User: How can a nanobody grip a largely helical surface where greasy methionine, leucine and phenylalanine side chains mingle with polar asparagines and glutamine? The target is Cmr5, a CRISPR type III-B protein from Pseudomonadota.

Target: MSNQTIAQQRAKHALQVVCGAKEYKEKSFCEYKRDEQKKLNSYIANLGPMILMNGLGQAAAFYRSNNNKEHKEVYEALADWLSQPGRPYAGSKDLMNAITSSSAAEYRLAQMEALAYLDWLKKFGKAFLIREEDSAPETAEAIEEGDK

Starting nanobody: QVQLQESGGGLVQAGGSLRLSCAASGHTFRIYSVGWFRQAPGKEREFVGAIRWDSGSTSYADSVKDRFTISRDNAKNTVYLEMNNLKPEDTAVYYCAAVVIYDDDDGDEESFVYWGQGTQVTVSS

The two are predicted to dock like this:
């Protein structure tokens, strides 16, 4: 019987999202088209910093409300993780409803958990998804990899 | 395409003050928010504070609350980090990051996080 830590569970979920062969959804991120994978990878890398700067609620609302489907896919991955058994919003069917109806303590825990989860998602995205090429060929990276 | 340039770093004595600047330049873009981050040698990057561009609302990490102040100058597309009562623990490379929104030809909003190259702050005891 597996006695997995929460860190191992985060990594497992994130791996299933990125390349889990229908374990998460019908289509993992690595089965998307190349240009779509570039967007997914970029939006994964950007979500953690956006949460830190704007808070979980505003970052999640921005990703969910965006017409861009890749933002929505990243939103849904985070929402699915936070609703897992034992997670801050366990059993919730709608992340935005959970965020707006939860206590301040639940919100803080969810934000910390989101950041920890997204760190794994970013690592797997960097390892397995097509990366966006530098948009300014003579300058540094368009985004800096802040996590090591 | 947006470029961020930090300036104002340097060596300062403990208890002293320093003001960092982060200037944004580039083609048509809308800034949603700007944040300051720092990374000390051998440590993970940590959040310092941020400002929402439209409202000017600020937030800070607990470790710098009451000592650091973030402000903006909309006309110059510049954000400032005013650091007071500096401690040796504040020694780090300081990075600014901007959430930028861009409308493409299809009417979709695209978001990007751009990072500066960083500026060194060293606080001597």
């Amino acid at each position: 019987m597996s006695n997995q830590t929460i860190a191992q569970q985060r990594a497992k979920h994130a791996l299933q999202v990125v390349c889990g062969a229908k374990e998460y959804k019908e289509k993992s991120f690595c089965e998307y088209k190349r240009d779509e994978q570039k967007k997914l990878n970029s939006y994964i890398a950007n979500l953690g910093p956006m949460i830190l700067m704007n808070g979980l609620g505003q970052a999640a609302a921005f990703y969910r409300s965006n017409n861009n489907k890749e933002h929505k896919e990243v939103y849904e991955a985070l929402a699915d993780w936070l609703s897992q058994p034992g997670r801050p919003y366990a059993g919730s069917k709608d992340l935005m409803n959970a965020i707006t109806s939860s206590s301040a303590a639940e919100y803080r825990l969810a934000q910390m958990e989101a950041l920890a989860y997204l760190d794994w998602l970013k690592k797997f995205g960097k390892a397995f998804l097509i990366r966006e090429e530098d948009s300014a060929p003579e300058t540094a990276e368009a985004i800096e990899e802040g996590d090591k | 395409q947006v470029q961020l340039q930090e300036s104002g770093g340097g060596l300062v004595q403990a208890g002293g003050s320093l003001r960092l600047s982060c200037a944004a330049s580039g083609h048509t873009f809308r800034i949603y928010s700007v944040g300051w981050f720092r990374q000390a040698p051998g440590k993970e990057r940590e959040f310092v504070g941020a400002i929402r561009w439209d409202s000017g609302s600020t937030s800070y990490a607990d470790s710098v609350k009451d000592r650091f102040t973030i402000s903006r100058d909309n006309a110059k597309n510049t954000v400032y980090l005013e650091m007071n009562n500096l401690k040796p623990e504040d020694t780090a490379v300081y990075y600014c990051a901007a959430v930028v929104i861009y409308d493409d030809d299809d009417g979709d909003e695209e978001s990007f996080v751009y990072w500066g190259q960083g500026t060194q702050v060293t606080v001597s005891s």

Expert: It has to bury the greasy groups without leaving the polar ones short of hydrogen bonds. All structures and binding effects here are computed, not measured. Numbering runs sequentially along each chain, not by an antibody scheme. Substituted residues are always the binder's, and the partners they touch are the target's. Each mutant is built on the best design so far, called the reference.

User: Arg30 has no steady partner, Glu110 forms a salt bridge with Lys39, and Ser111 touches Phe62 and hydrogen-bonds to His71. Does binding improve or worsen with serine in place of Arg30, aspartate in place of Glu110 and glutamate in place of Ser111?

Expert: It worsens greatly in the prediction, with no reliable placement. A charge beside Phe62 may be costly, but the substitutions cannot be separated.

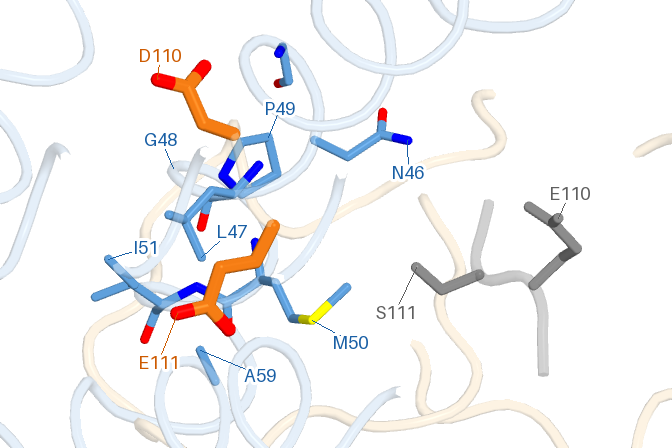
Aspartate 110 and glutamate 111 overlaid on the reference pose near target Asn46 and Met50, with old side chains gray, new ones orange and target residues blue. In every panel, a dashed line is a polar contact in that particular model; the text goes by what most predictions agree on, which may be fewer bonds.

User: Gly35 and Ser59 graze Met53, while Asp108 rests against Asn67. What are leucine in place of Gly35, leucine in place of Ser59 and asparagine in place of Asp108 likely to do?

Expert: Likely diminish binding sharply. No convincing complex emerges, perhaps because the leucines crowd Met53.

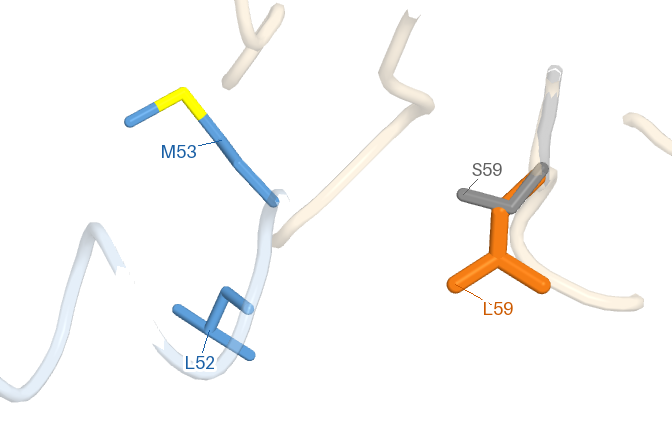
Leucine 59 overlaid on the reference pose beside target Leu52 and Met53.

User: Ser33 hydrogen-bonds to Asn54, and Phe112 brushes Asn46. Any benefit from aspartate in place of Ser33 and tyrosine in place of Phe112?

Expert: None; the pair is a predicted liability, and its placement is uncertain. Aspartate might suit Asn54 less well than a neutral hydroxyl, though tyrosine could also be responsible.

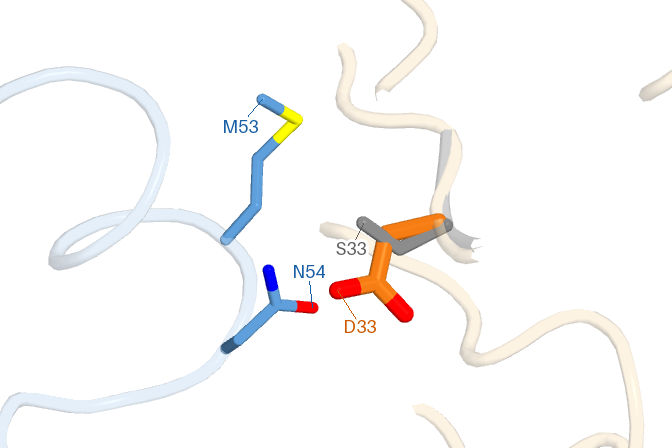
Aspartate 33 overlaid on the reference pose near target Met53 and Asn54.

User: True or false: aspartate in place of Glu110, the partner of Lys39, would outperform the reference on its own.

Expert: False, it is expected to underperform, with no dependable pose. The shorter acid may not reach Lys39.

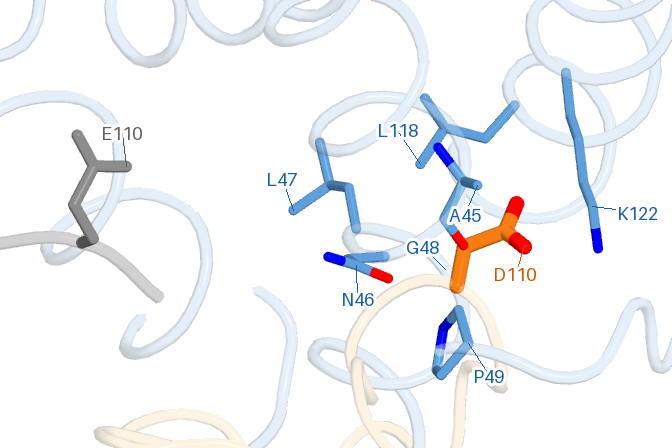
Aspartate 110 overlaid on the reference pose, with target Asn46, Pro49 and Lys122.

User: Arg52 hydrogen-bonds to Gln58, Glu110 pairs with Lys39, and Phe112 skims Asn46. Does binding improve or worsen with glutamine in place of Arg52, aspartate in place of Glu110 and alanine in place of Phe112?

Expert: It improves greatly in the prediction, making this the new reference. The nanobody shifts: Gln52 hydrogen-bonds to the Met53 backbone, Asp110 bonds to Asn66, and Ala112 has no steady partner. Since aspartate alone hurt, the gain presumably needs one or both accompanying substitutions, which may let the loops settle differently.

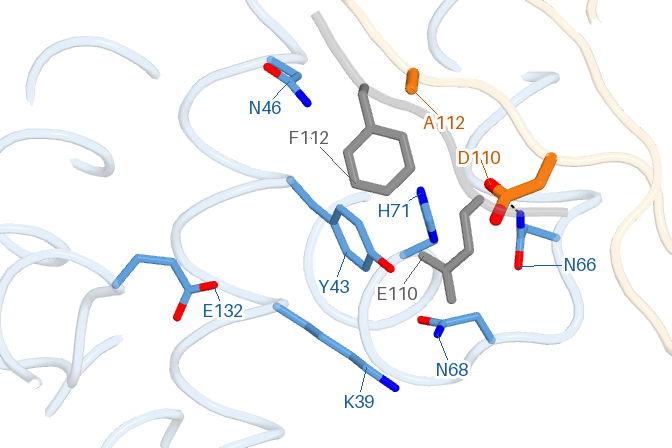
Aspartate 110 and alanine 112, with target Lys39, Asn46 and Asn66.

User: Val113, in CDR3, leans on Asn46. What is glycine in place of Val113 likely to do?

Expert: Likely diminish binding severely. Glycine hardly reaches Asn46, and the pose moves. Binder Gln52 gains contact with Asn54 and binder Ser111 bonds to His71, but binder Tyr32 loses its bond to Gln58 and binder Val99 leaves Met53. Valine probably fills space and steadies the loop.

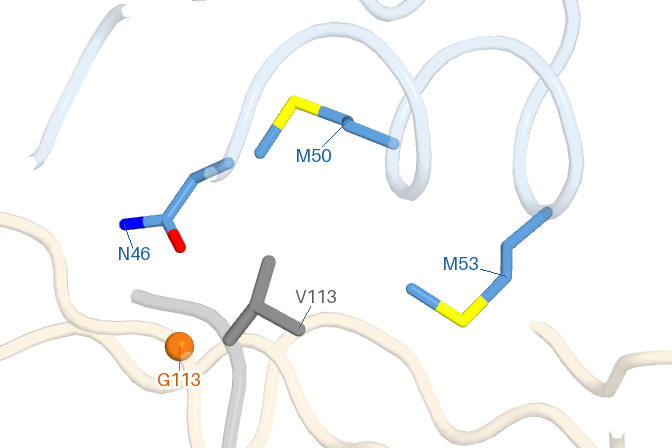
Glycine 113, with target Asn46, Met50 and Met53.

User: Tyr32 lies against Asn54 and Phe62 and hydrogen-bonds to Gln58. Gly35 grazes Met53, and Ala97 sits against it. Any benefit from threonine in place of Tyr32, alanine in place of Gly35 and glutamate in place of Ala97?

Expert: None; they are a large predicted liability, leaving no trustworthy pose. Burying glutamate against nonpolar Met53 is one plausible cause.

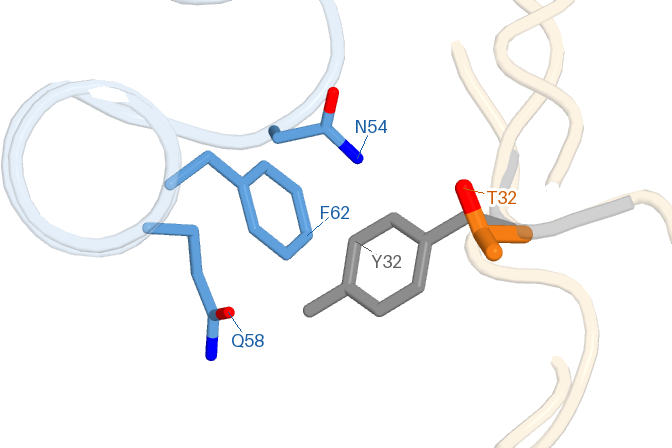
Threonine 32 overlaid on the reference pose near target Asn54, Gln58 and Phe62.

User: Tyr32 and Ala97 have those same contacts, and the Glu109 backbone bonds to Asn66. True or false: leucine in place of Tyr32, proline in place of Ala97 and methionine in place of Glu109 would outperform the reference.

Expert: False, the prediction is roughly a tie, and the reference stays. In a shifted pose, Leu32 only brushes Asn54 and Pro97 only brushes Met53. Met109 keeps the backbone bond and reaches Phe62, so new hydrophobic contact may offset the losses.

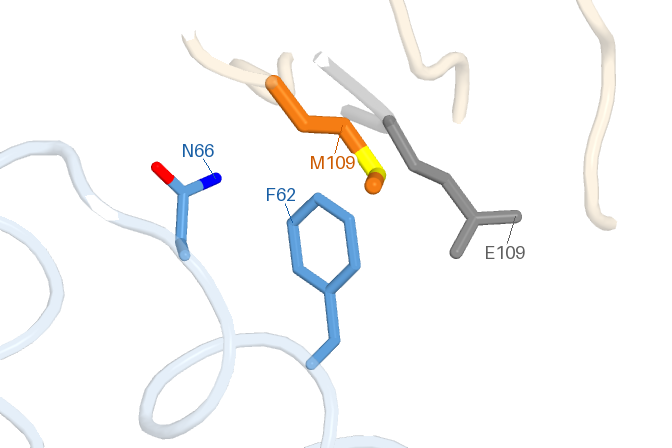
Methionine 109, with target Phe62 and Asn66.

User: Does valine in place of Tyr32, which contacts Asn54, Gln58 and Phe62, improve or worsen binding?

Expert: It improves predicted binding and becomes the reference. Val32 retains only the Phe62 contact, while binder Trp115 gains a hydrogen bond to Asn46. A compact nonpolar group seems sufficient beside that ring, making tyrosine's hydrogen bond dispensable.

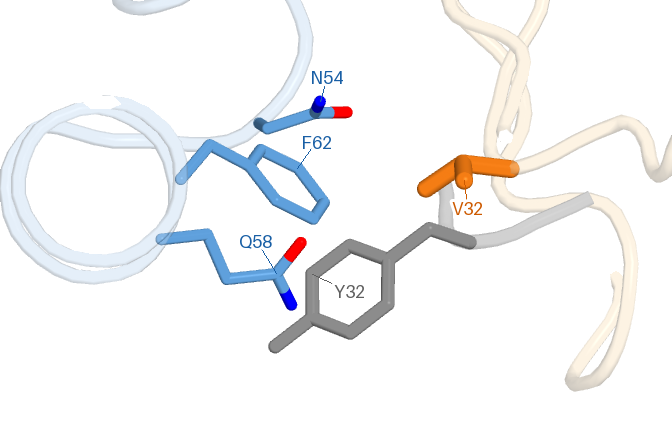
Valine 32, with target Asn54, Gln58 and Phe62.

User: What is tryptophan in place of Gly35, which just reaches Met53, likely to do?

Expert: Likely diminish binding drastically; no credible complex forms. Glycine probably leaves room for Met53 that an indole ring would occupy.

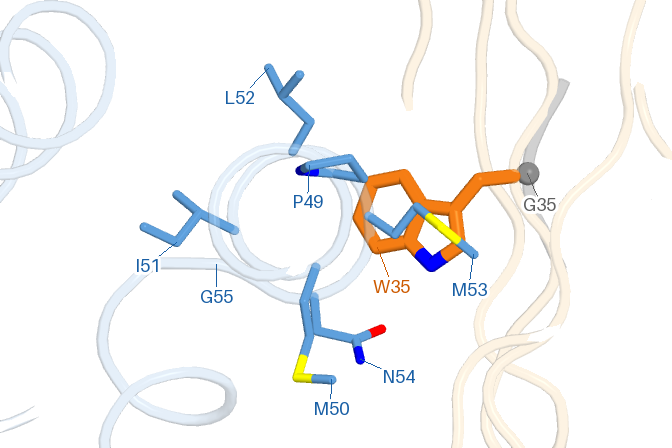
Tryptophan 35 overlaid on the reference pose near target Met50, Met53 and Asn54.

User: Val99 nestles against Met50, Met53 and Phe62. Any benefit from tryptophan in place of Val99 together with tryptophan in place of Gly35, next to Met53?

Expert: None; the predicted loss is large, with no reliable pose. Trp35 does that alone, so this says little about position 99.

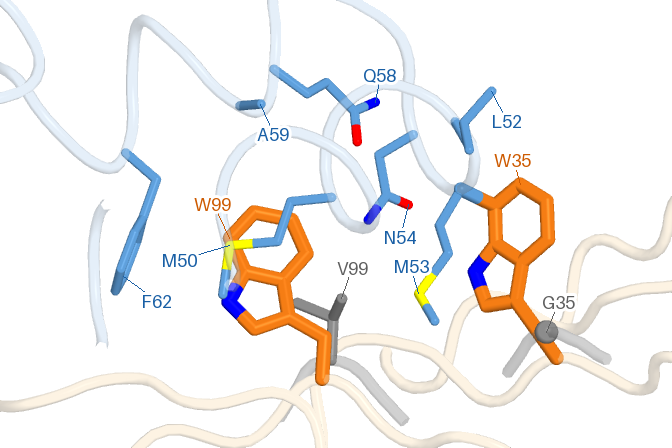
Tryptophans 35 and 99, with target Met50, Met53 and Phe62.

User: Ser33 hydrogen-bonds to Asn54, and Asp110 to Asn66. True or false: threonine in place of Ser33 with arginine in place of Asp110 would outperform the reference.

Expert: False, it is expected to underperform badly. Thr33 keeps its bond and adds packing against Met53 and Asn54. Arg110 bonds to Tyr43 instead, the pose shifts, and binder Asp108 loses its bond to Asn67. The long, positive side chain may displace CDR3, although threonine could share the blame.

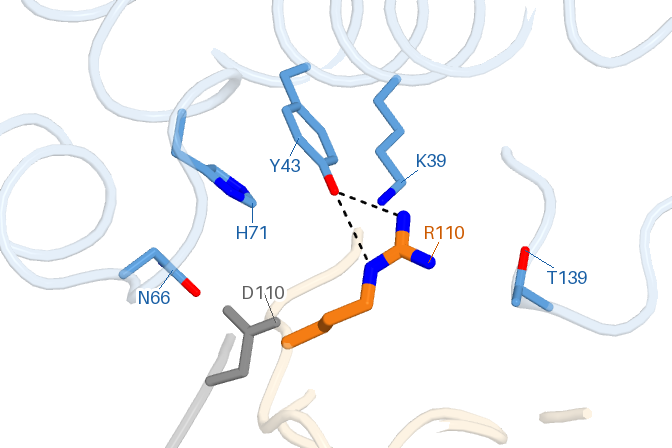
Arginine 110, with target Lys39, Tyr43 and Asn66.

User: Ala112 lacks a steady partner, and Val113 touches Asn46. Does binding improve or worsen with aspartate in place of Ala112 and isoleucine in place of Val113?

Expert: It improves in the prediction, and both are carried forward. Asp112 grazes Met50, while Ile113 lies against Asn46 and Met50. As the pose adjusts, binder Glu44 forms a salt bridge with Lys122 and binder Ser111 makes a backbone bond to Asn66, though binder Asp108 loses its bond to Asn67. Isoleucine's extra carbon may fill space beside Met50, but neither substitution is tested alone.

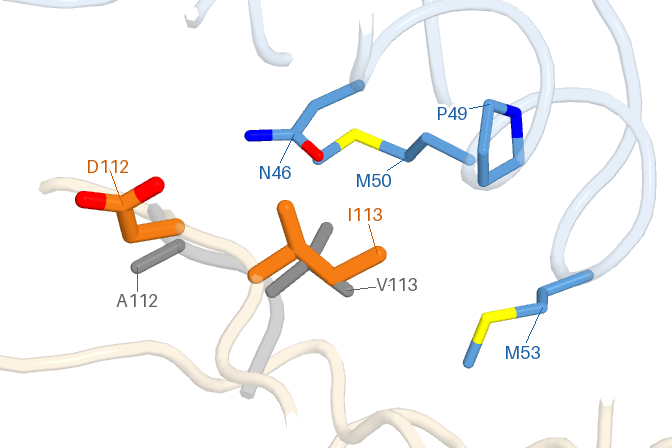
Aspartate 112 and isoleucine 113, with target Asn46, Pro49 and Met50.

User: Gly35 skims Met53, Ser111 contacts Phe62 and Asn66, and Ile113 meets Asn46 and Met50. What are tyrosine in place of Gly35, asparagine in place of Ser111 and tyrosine in place of Ile113 likely to do?

Expert: Likely diminish binding steeply, with no convincing placement. All three add bulk, and crowding at position 35 would fit the tryptophan result.

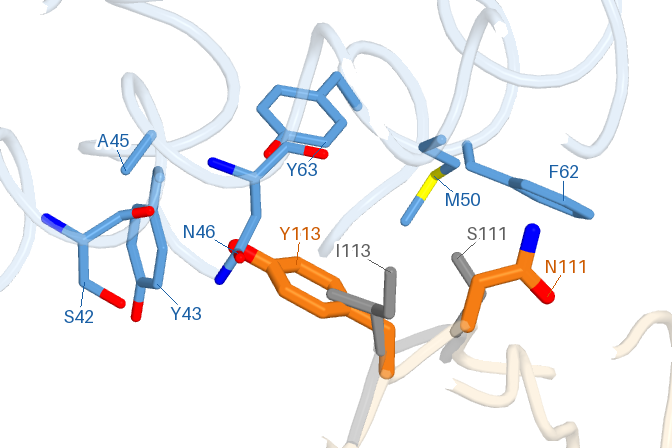
Asparagine 111 and tyrosine 113 overlaid on the reference pose near target Asn46, Met50 and Phe62.

User: Asp104 lightly touches Asn67, and Ile113 rests on Asn46 and Met50. Any benefit from arginine in place of Asp104 and arginine in place of Ile113?

Expert: None; they are a major predicted liability, and the pose is unresolved. A long, charged side chain probably fits poorly against Met50, though the charge reversal at 104 may contribute.

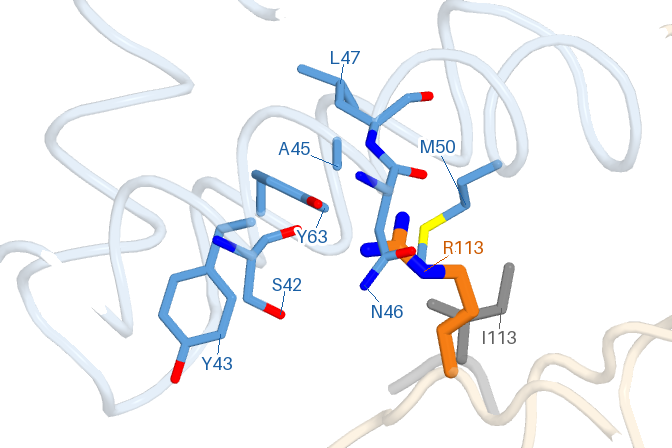
Arginine 113 overlaid on the reference pose near target Tyr43, Asn46 and Met50.

User: Which design comes out best, and what does this target want?

Expert: The best carries Val32, Gln52, Asp110, Asp112 and Ile113. It is predicted to bind far better than the start, with a confidently modelled interface.

Its sequence: QVQLQESGGGLVQAGGSLRLSCAASGHTFRIVSVGWFRQAPGKEREFVGAIQWDSGSTSYADSVKDRFTISRDNAKNTVYLEMNNLKPEDTAVYYCAAVVIYDDDDGDEDSDIYWGQGTQVTVSS

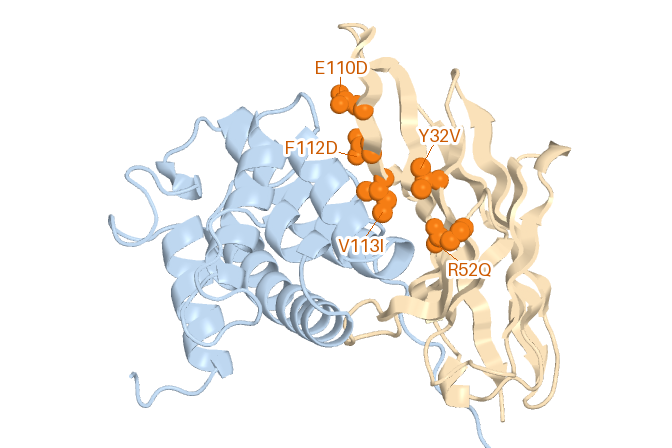
The final complex, with the target pale blue, the binder pale orange and side chains that differ from the start as orange spheres.

Expert: The predictions favor compact nonpolar side chains over the target's Met50, Met53 and Phe62: binder Val32, Ala50, Ala97, Val99 and Ile113. The framework's Phe37, Phe47 and Trp115 extend that cover to target Pro49 and Leu52.

Around this core, the models favor modest polar groups: binder Ser33 and Gln52 bonding to target Asn54, and binder Asp110 and Ser111 engaging target Asn66 and the neighboring backbone. Binder Glu44 adds a salt bridge to target Lys122.

Avoid enlarging binder Gly35 or stripping the side chain from position 113. Less certainly, since these come from combined substitutions, avoid charges at binder positions 33, 97, 111 and 113, and arginine at 110. Judge substitutions in context, because Asp110 lowers predicted binding alone yet belongs to the best design.